# Nanobody recognition of a beta helix surface

The side of a beta helix poses an awkward chemical problem. Its parallel strands and connecting loops typically offer little depth for burying a side chain, and at this site they display mostly polar and acidic groups, which must give up water to accept a partner. The target here is a right handed beta helix domain-containing protein from Erysipelotrichales, and the binder is a nanobody (VHH). All structures and binding effects described are computed, and none has been measured.

Target sequence, possibly one domain of the protein: MRVIKNQTFDEERALYGSNQVEIVGCQFDGDADGESACKECSNLIVNDCYFNLRYPFWHNHTLSIKESTLTENCRAALWYSSDITIDNTSMLGIKALRECHHVKINDCTIQSPEFGWSVDDIEMN

Starting nanobody: QVQLQESGGGLVQAGGSLRLSCAASGNILSYNSMGWYRQAPGKEREFVAGITLFGRTDYADSVKGRFTISRDNAKNTVYLQMNSLKPEDTAVYYCAVARLSRFRDLGVINYWGQGTQVTVSS

Structure prediction before any mutation:
């Protein structure tokens, strides 16, 4: 498993198509204003990361997010994705989690208008 | 926007205690990690203590066991309890909002407070 630590990304489709990757202490923010970070990823582990750009995590399969922040600028995070576990994470952008399957959410702060549309098999604690 | 106001600084004798408070505007603590930093004259600003949104804490080695960071989200306030103070603790202490739990990397800090002076006399 590849580990990416302490990097800053702002390009469109940062880390597109990654498989069996862990990202730690990374931030997705900057002047390029790139959208769609971590699109089409599988077996992605996200730990202590900061997301401030639109549309992160579209088309993800087997995704674990913990100790992370998806700011109010992360509009429409986590669409078309499956086998998702999210722990100790804030999700503040509108329309988080849409068209998803098999979702477990634990100890999160959620302030997301239109959260969880068309989500199948969701457990929240 | 985000405003951070430190209070509780002052002059104290070595071995004494002080409690610093940081009042944050808005609901900043509901969404962010927070830290305390300090800067002595002629030195770089350094990490003292940090607390994540979910309560995990970290401390500089020089203050472990003597200082305690805590948060009260209902009052939108972060505290630093400083015990067994030493002259080496003399500095301006700053409250800060952090993006990430890498508190020792000042590049993760979004906002700084104005600072409060702590002076420890021998």
């Amino acid at each position: 498993m590849r580990v990416i630590k302490n990097q800053t990304f702002d390009e469109e489709r940062a880390l597109y198509g990654s498989n069996q990757v862990e990202i730690v202490g990374c931030q997705f923010d900057g002047d390029a204003d790139g959208e769609s970070a971590c699109k089409e990823c599988s077996n992605l582990i996200v730990n202590d990361c900061y997301f401030n750009l639109r549309y992160p995590f579209w088309h993800n399969h087997t995704l674990s997010i913990k100790e992370s922040t998806l700011t109010e600028n992360c509009r429409a995070a986590l669409w078309y994705s499956s086998d998702i576990t999210i722990d100790n994470t804030s999700m503040l952008g509108i329309k988080a989690l849409r068209e998803c399957h098999h979702v477990k959410i634990n100890d999160c702060t959620i302030q997301s208008p239109e959260f969880g549309w068309s989500v199948d098999d969701i457990e929240m604690n | 926007q985000v405003q951070l106001q430190e209070s509780g600084g002052g002059l104290v004798q070595a071995g004494g205690s002080l409690r610093l408070s940081c009042a944050a505007s808005g609901n900043i603590l509901s969404y962010n990690s927070m830290g305390w930093y300090r800067q002595a004259p002629g030195k770089e600003r350094e990490f003292v203590a940090g607390i994540t949104l979910f309560g995990r804490t970290d401390y500089a080695d020089s203050v472990k066991g003597r200082f305690t960071i805590s948060r009260d989200n209902a009052k939108n306030t972060v505290y630093l309890q400083m015990n067994s103070l030493k002259p080496e603790d003399t500095a301006v202490y700053y409250c800060a909002v952090a993006r990430l739990s890498r508190f020792r990397d000042l590049g993760v800090i979004n906002y700084w407070g104005q600072g409060t002076q702590v002076t420890v006399s021998s």

Numbering runs sequentially along each chain and follows no antibody scheme. In the starting model, Tyr31 of the binder's CDR1 lies against target Leu92, Thr109 and Gln111. In CDR2, Phe54 rests on target Asn88 and Thr89, while Arg56 pairs with target Glu67. CDR3 residues Arg99 to Arg102 cover a patch that includes target Asn6, Gly25, Asp29, Asp48 and Tyr50. Each step modifies the current lead, the best design so far, and is judged against it.

## The end of CDR1

In step 1, changing binder Ser33 to Ile is predicted to be beneficial. Neither side chain makes a lasting contact with the target, but the nanobody shifts its pose. Binder Leu29 now meets target Leu92, binder Asn32 hydrogen bonds to the backbone of target Glu67, and binder Phe54 extends its contact to target Cys108. In exchange, binder Tyr31 leaves target Leu92 and Thr109 and loses its hydrogen bond to target Gln111. The benefit therefore appears indirect, perhaps because the branched, nonpolar side chain changes how the loop sits. Ile33 is carried forward.

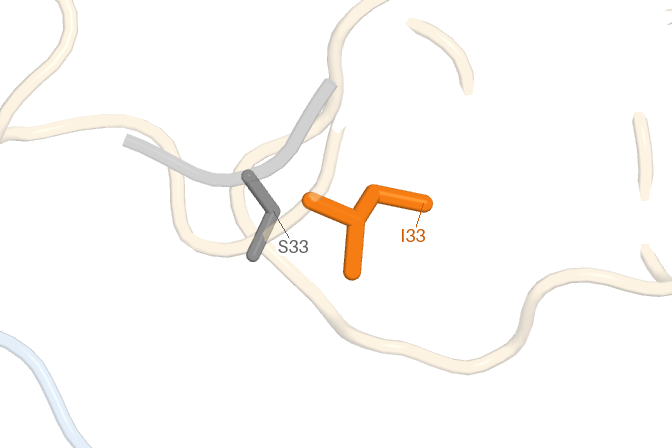
Binder Ser33 to Ile, with the old side chain in gray and the new in orange; target residues, blue in close-ups, are too distant to be drawn here. The close-ups each come from a single predicted structure, whose polar contacts are dashed; a bond that most other predictions lack is treated as absent in the text.

## CDR3 around target Asp48

Step 2 changes binder Leu100 to Pro, which is expected to hurt greatly. The leucine lies against target Gly25, Gln27 and Cys49, whereas the proline variant cannot be placed reliably, so its contacts are unknown. Proline restricts the backbone and removes an amide hydrogen, which may distort this part of the loop. Leucine stays.

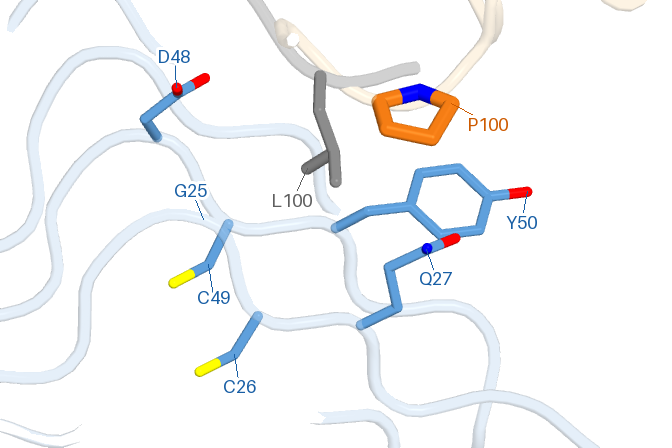
Binder Leu100 to Pro, beside target Gly25, Gln27, Asp48, Cys49 and Tyr50.

With binder Ser101 to His in step 3, the nanobody is far less likely to bind, by the model. The serine hydrogen bonds to target Asp48 through both its backbone and its side chain, and the histidine variant yields no dependable pose. A small hydroxyl group probably lets both donors approach the carboxylate together, an arrangement that a ring could crowd. The substitution is dropped.

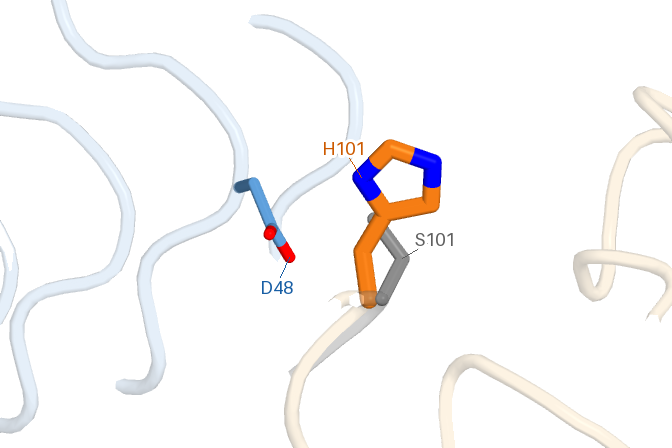
Binder Ser101 to His, next to target Asp48.

## The middle of CDR1

Step 4 combines binder Ser30 to Tyr with Asn32 to Trp, and the pair is predicted to be strongly deleterious. Ser30 hydrogen bonds to target Glu72, but the tyrosine instead contacts target Gln111 and bonds through its backbone to target Ser90. Trp32 forfeits the bond to the backbone of target Glu67 and finds no stable partner. Binder Tyr31 also replaces Leu29 against target Leu92. The added bulk seems to displace the loop, although neither substitution can be blamed alone. Neither is kept.

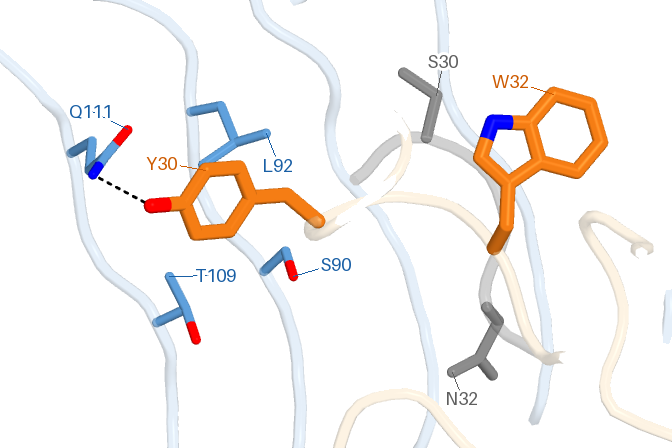
Binder Ser30 to Tyr and Asn32 to Trp near target Ser90, Leu92, Thr109 and Gln111, with the old binder superposed on the new pose.

## CDR3 at target Asp29

After binder Arg99 to Leu in step 5, the design is predicted to bind more weakly. Leucine preserves the contact with the ring of target Tyr50 but cannot reproduce the salt bridge to target Asp29. The bond from binder Asn32 to the backbone of target Glu67 also disappears. Nonpolar contact alone apparently does not make up for the charge pair, and arginine is retained.

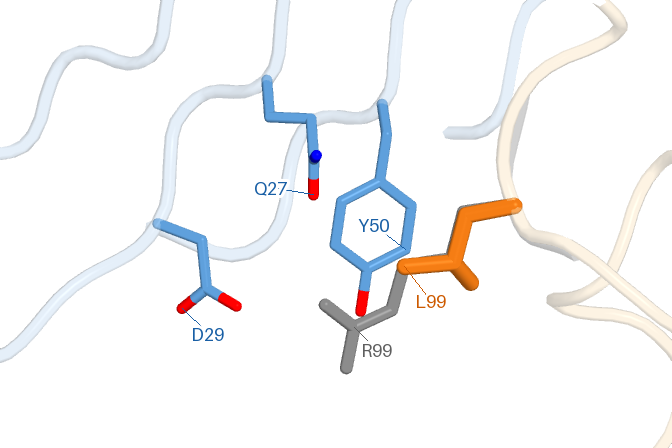
Binder Arg99 to Leu, with target Gln27, Asp29 and Tyr50.

## CDR1 near target Glu72 and Leu92

Binder Asn27 to Ser, in step 6, is predicted to be neutral. The asparagine only grazes target Glu72, and the shorter serine has no persistent contact, so little seems to be at stake in this pose. Binder Leu29 gains a backbone hydrogen bond to target Ser90 and a contact with target Thr109, without evident benefit. The current lead is unchanged.

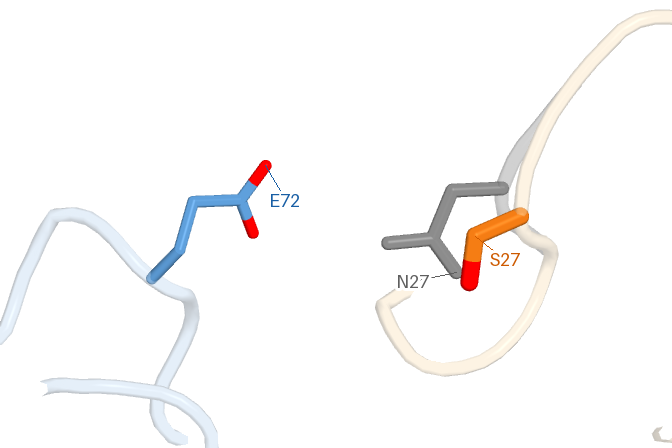
Binder Asn27 to Ser, near target Glu72.

Step 7 takes binder Leu29 to Phe and is expected to make little difference. The ring keeps the contact with target Leu92 and reaches target Thr109, while the residue's backbone bonds to target Ser90. Binder Asn32 also gains a hydrogen bond to target Asp48. These added contacts do not explain the flat outcome, and leucine remains.

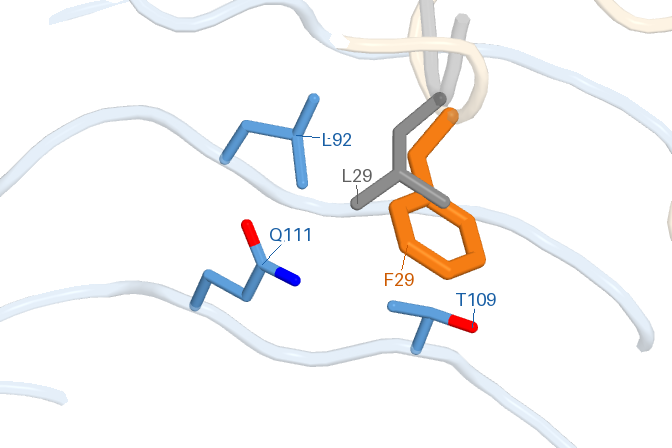
Binder Leu29 to Phe, with target Leu92, Thr109 and Gln111.

In step 8, binder Ser30 to Arg gives a design predicted to bind more tightly. Where serine offers a hydrogen bond to target Glu72, arginine forms a salt bridge. It also lies along target Thr71 and hydrogen bonds to target Tyr50 and Asn52. Elsewhere, binder Arg99 gains a hydrogen bond to target Gln27. A long side chain ending in a charged group rich in donors plausibly suits this cluster of acceptors. Arg30 joins the current lead.

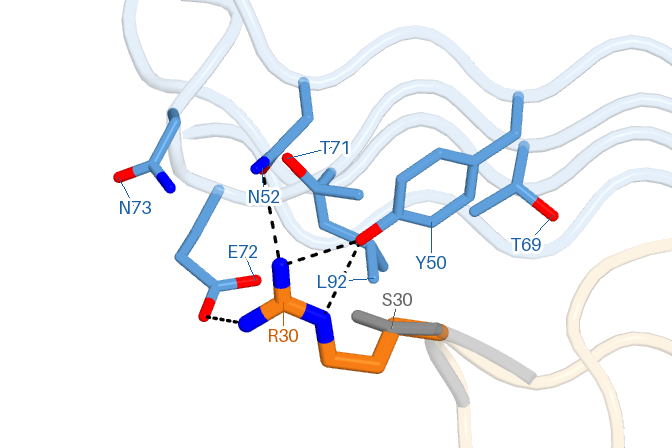
Binder Ser30 to Arg, among target Tyr50, Asn52, Thr71 and Glu72.

Changing binder Arg30 to Gly in step 9 is expected to hurt. Glycine only brushes target Tyr50 and Thr69, so the arginine's salt bridge and hydrogen bonds vanish, as does the bond from binder Arg99 to target Gln27. This suggests that the arginine side chain itself contributes, and it is kept.

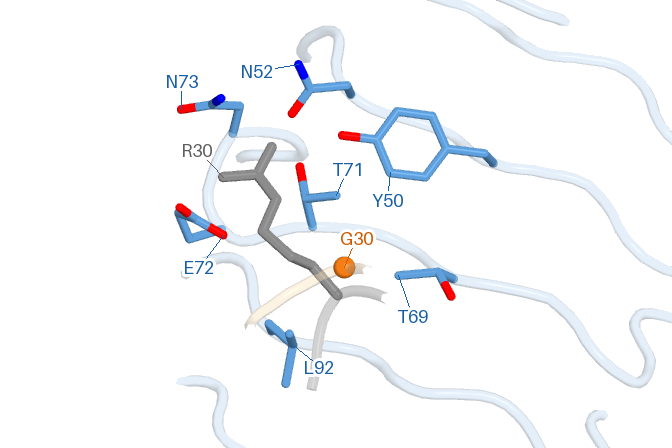
Binder Arg30 to Gly, with target Tyr50, Asn52, Thr69, Thr71 and Glu72.

Step 10, binder Arg30 to Gln, is predicted to be deleterious. Glutamine makes only glancing contact with target Tyr50, Thr69, Thr71, Glu72 and Leu92, and binder Arg99 again loses its bond to target Gln27. Although an amide can donate hydrogen bonds, glutamine is shorter and uncharged, which points to reach, charge or both as arginine's advantage. The current lead stands.

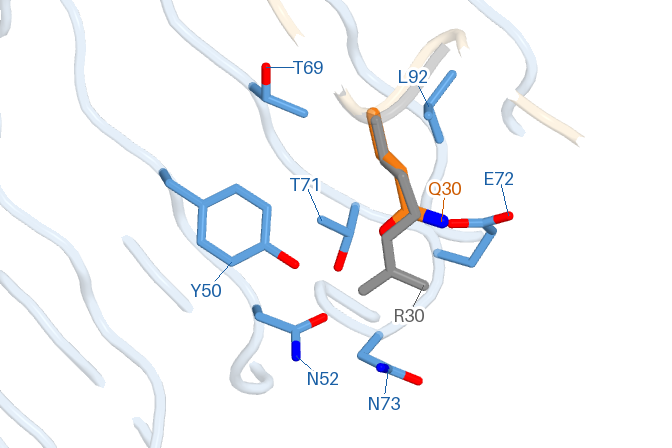
Binder Arg30 to Gln, with target Tyr50, Thr69, Thr71, Glu72 and Leu92.

## The CDR2 contact and its flanking loops

Step 11 pairs binder Leu53 to Asn with Leu100 to Val, and together they are expected to help. Position 53 skims target Ser90 both before and after. At position 100, valine keeps the contact with target Gly25 and trades target Gln27 and Cys49 for Asp48. A compact branched side chain may fit this surface better, and asparagine may suit a largely unengaged position, but their effects cannot be separated. Both enter the current lead, in which binder Asn27 also hydrogen bonds to target Glu72.

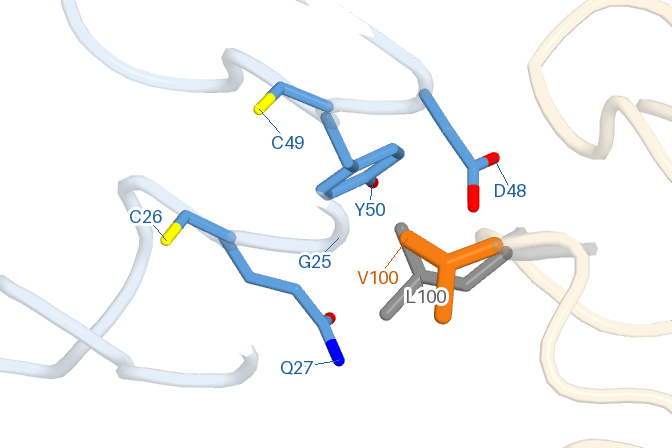
Binder Leu100 to Val, beside target Gly25, Gln27, Asp48 and Cys49.

With binder Arg30 to Tyr and Phe54 to Ile in step 12, the design is predicted to bind much more weakly. Tyr30 rests on target Leu92 in place of arginine's polar network. Ile54 touches target Asn88 but lacks phenylalanine's contacts with target Thr89 and Cys108. The bond between binder Asn27 and target Glu72 is lost as well. Either loop could account for the decline, and both substitutions are discarded.

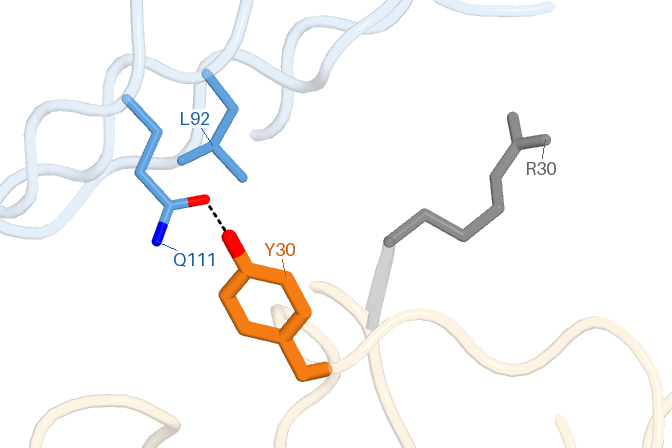
Binder Arg30 to Tyr near target Leu92 and Gln111, with the old binder superposed on the new pose.

Step 13 changes binder Phe54 to Leu alone, which is predicted to be strongly deleterious. Phenylalanine spans target Asn88, Thr89 and Cys108, while the leucine variant has no trustworthy placement. Since leucine is also hydrophobic, the size and flat face of the ring probably matter here. Phe54 is retained.

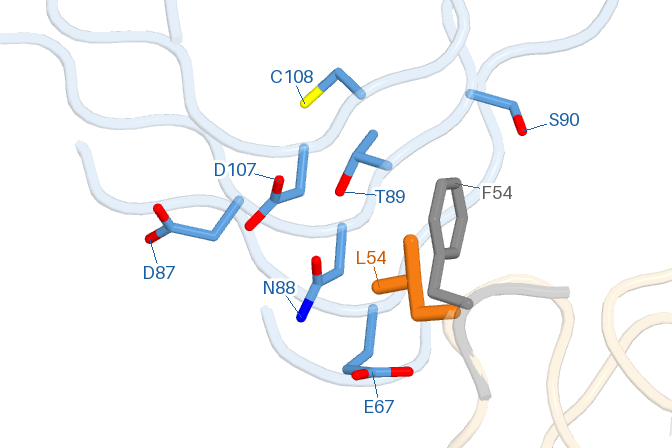
Binder Phe54 to Leu near target Glu67, Asn88, Thr89 and Cys108, with the variant superposed on the earlier design's pose.

In step 14, binder Arg30 to Tyr together with Phe54 to Trp makes the nanobody far less likely to bind, by the model. Tyr30 contacts target Thr71, Glu72 and Leu92, replacing the salt bridge with a hydrogen bond and giving up the bonds to target Tyr50 and Asn52. Trp54 covers target Glu67, Asn88 and Thr89 and bonds to the Asn88 backbone, but leaves target Cys108. Binder Asn32 gains bonds to target Asp48 and the Glu67 backbone, while binder Asn27 loses its bond to target Glu72. The new contacts apparently do not repay those lost, though the cost cannot be assigned to one substitution. Neither is adopted.

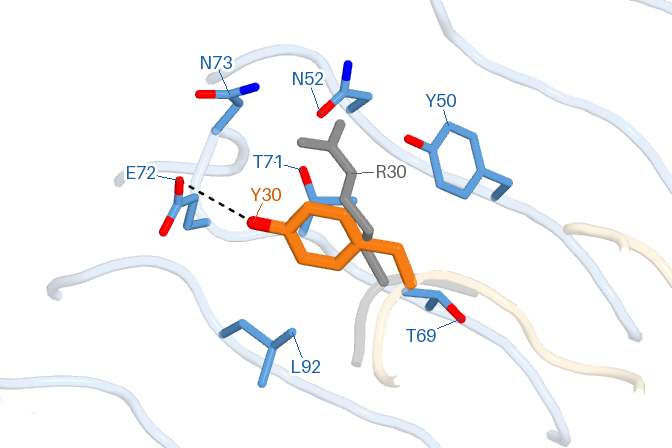
Binder Arg30 to Tyr, with target Tyr50, Asn52, Thr71, Glu72 and Leu92.

Step 15 introduces binder Arg30 to His and Val100 to His, a combination expected to hurt substantially. His30 hydrogen bonds to target Tyr50 and Glu72 and lies against target Thr71, but lacks the salt bridge and the bond to target Asn52. His100 keeps valine's contacts, adds target Cys49 and bonds to the backbone of target Asp48. Meanwhile, binder Asn27 loses its bond to target Glu72, and binder Arg102 its bond to the backbone of target Gly25. Histidine's mostly neutral state at position 30, its bulk at position 100, or both may be responsible. The current lead is unchanged.

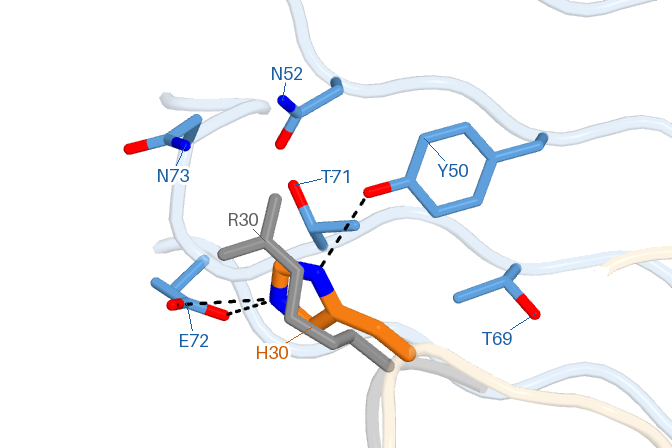
Binder Arg30 to His, among target Tyr50, Asn52, Thr71 and Glu72.

Binder Phe54 to Leu with Arg99 to Ser, in step 16, is predicted to be severely deleterious. In the current lead, Phe54 covers target Asn88, Thr89 and Cys108, and Arg99 engages target Gln27, Asp29 and Tyr50. The variant has no reliable pose from which to read new contacts. Because Leu54 alone has a similar predicted effect, the serine's share is unknown. Both substitutions are set aside.

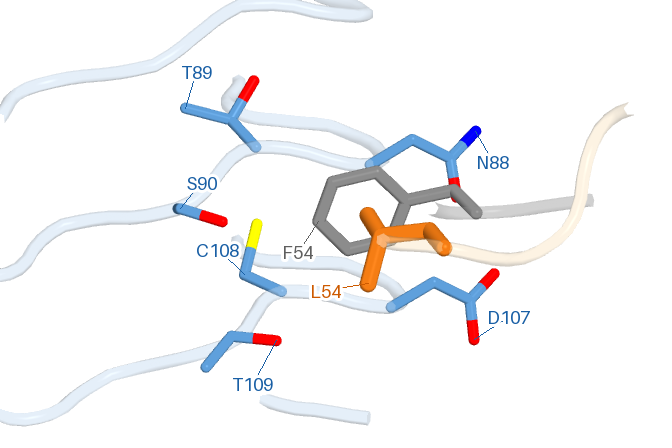
Binder Phe54 to Leu, beside target Asn88, Thr89, Ser90 and Cys108.

## The whole interface

The best design is the one from step 11, carrying Ser30 to Arg, Ser33 to Ile, Leu53 to Asn and Leu100 to Val. It is predicted to bind far more tightly than the starting nanobody, and its interface is modelled with confidence.

Final nanobody: QVQLQESGGGLVQAGGSLRLSCAASGNILRYNIMGWYRQAPGKEREFVAGITNFGRTDYADSVKGRFTISRDNAKNTVYLQMNSLKPEDTAVYYCAVARVSRFRDLGVINYWGQGTQVTVSS

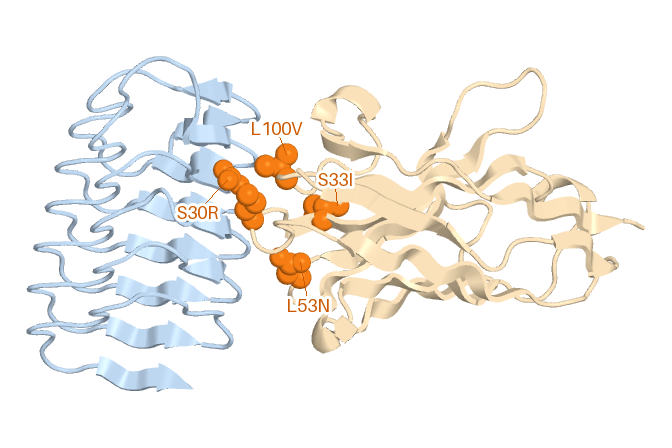
The final complex, with the target in pale blue, the binder in pale orange and side chains that differ from the start as orange spheres.

The predictions favor a binder that meets this target's carboxylates with arginines: Arg30 at target Glu72, Arg99 at target Asp29 and Arg56 at target Glu67. Binder Arg102 adds hydrogen bonds to target Asn6 and the Gly25 backbone, although neither it nor Arg56 is tested by substitution. The models also favor phenylalanine at binder position 54, across target Asn88, Thr89 and Cys108, and a small hydroxyl side chain at position 101, against target Asp48. A modest aliphatic residue suits binder position 100, with valine preferred when accompanied by Asn53, and Ile33 appears to help from outside the contact surface.

The predictions disfavor removing the positive charge at binder position 30 or 99, replacing the ring at 54 with leucine, and placing proline at 100 or histidine at 101. Every pair of substitutions that puts a ring at position 30 also fares poorly in the models, even where new contacts form. On this polar surface, matched charge and side chain shape are expected to matter more than added contact alone.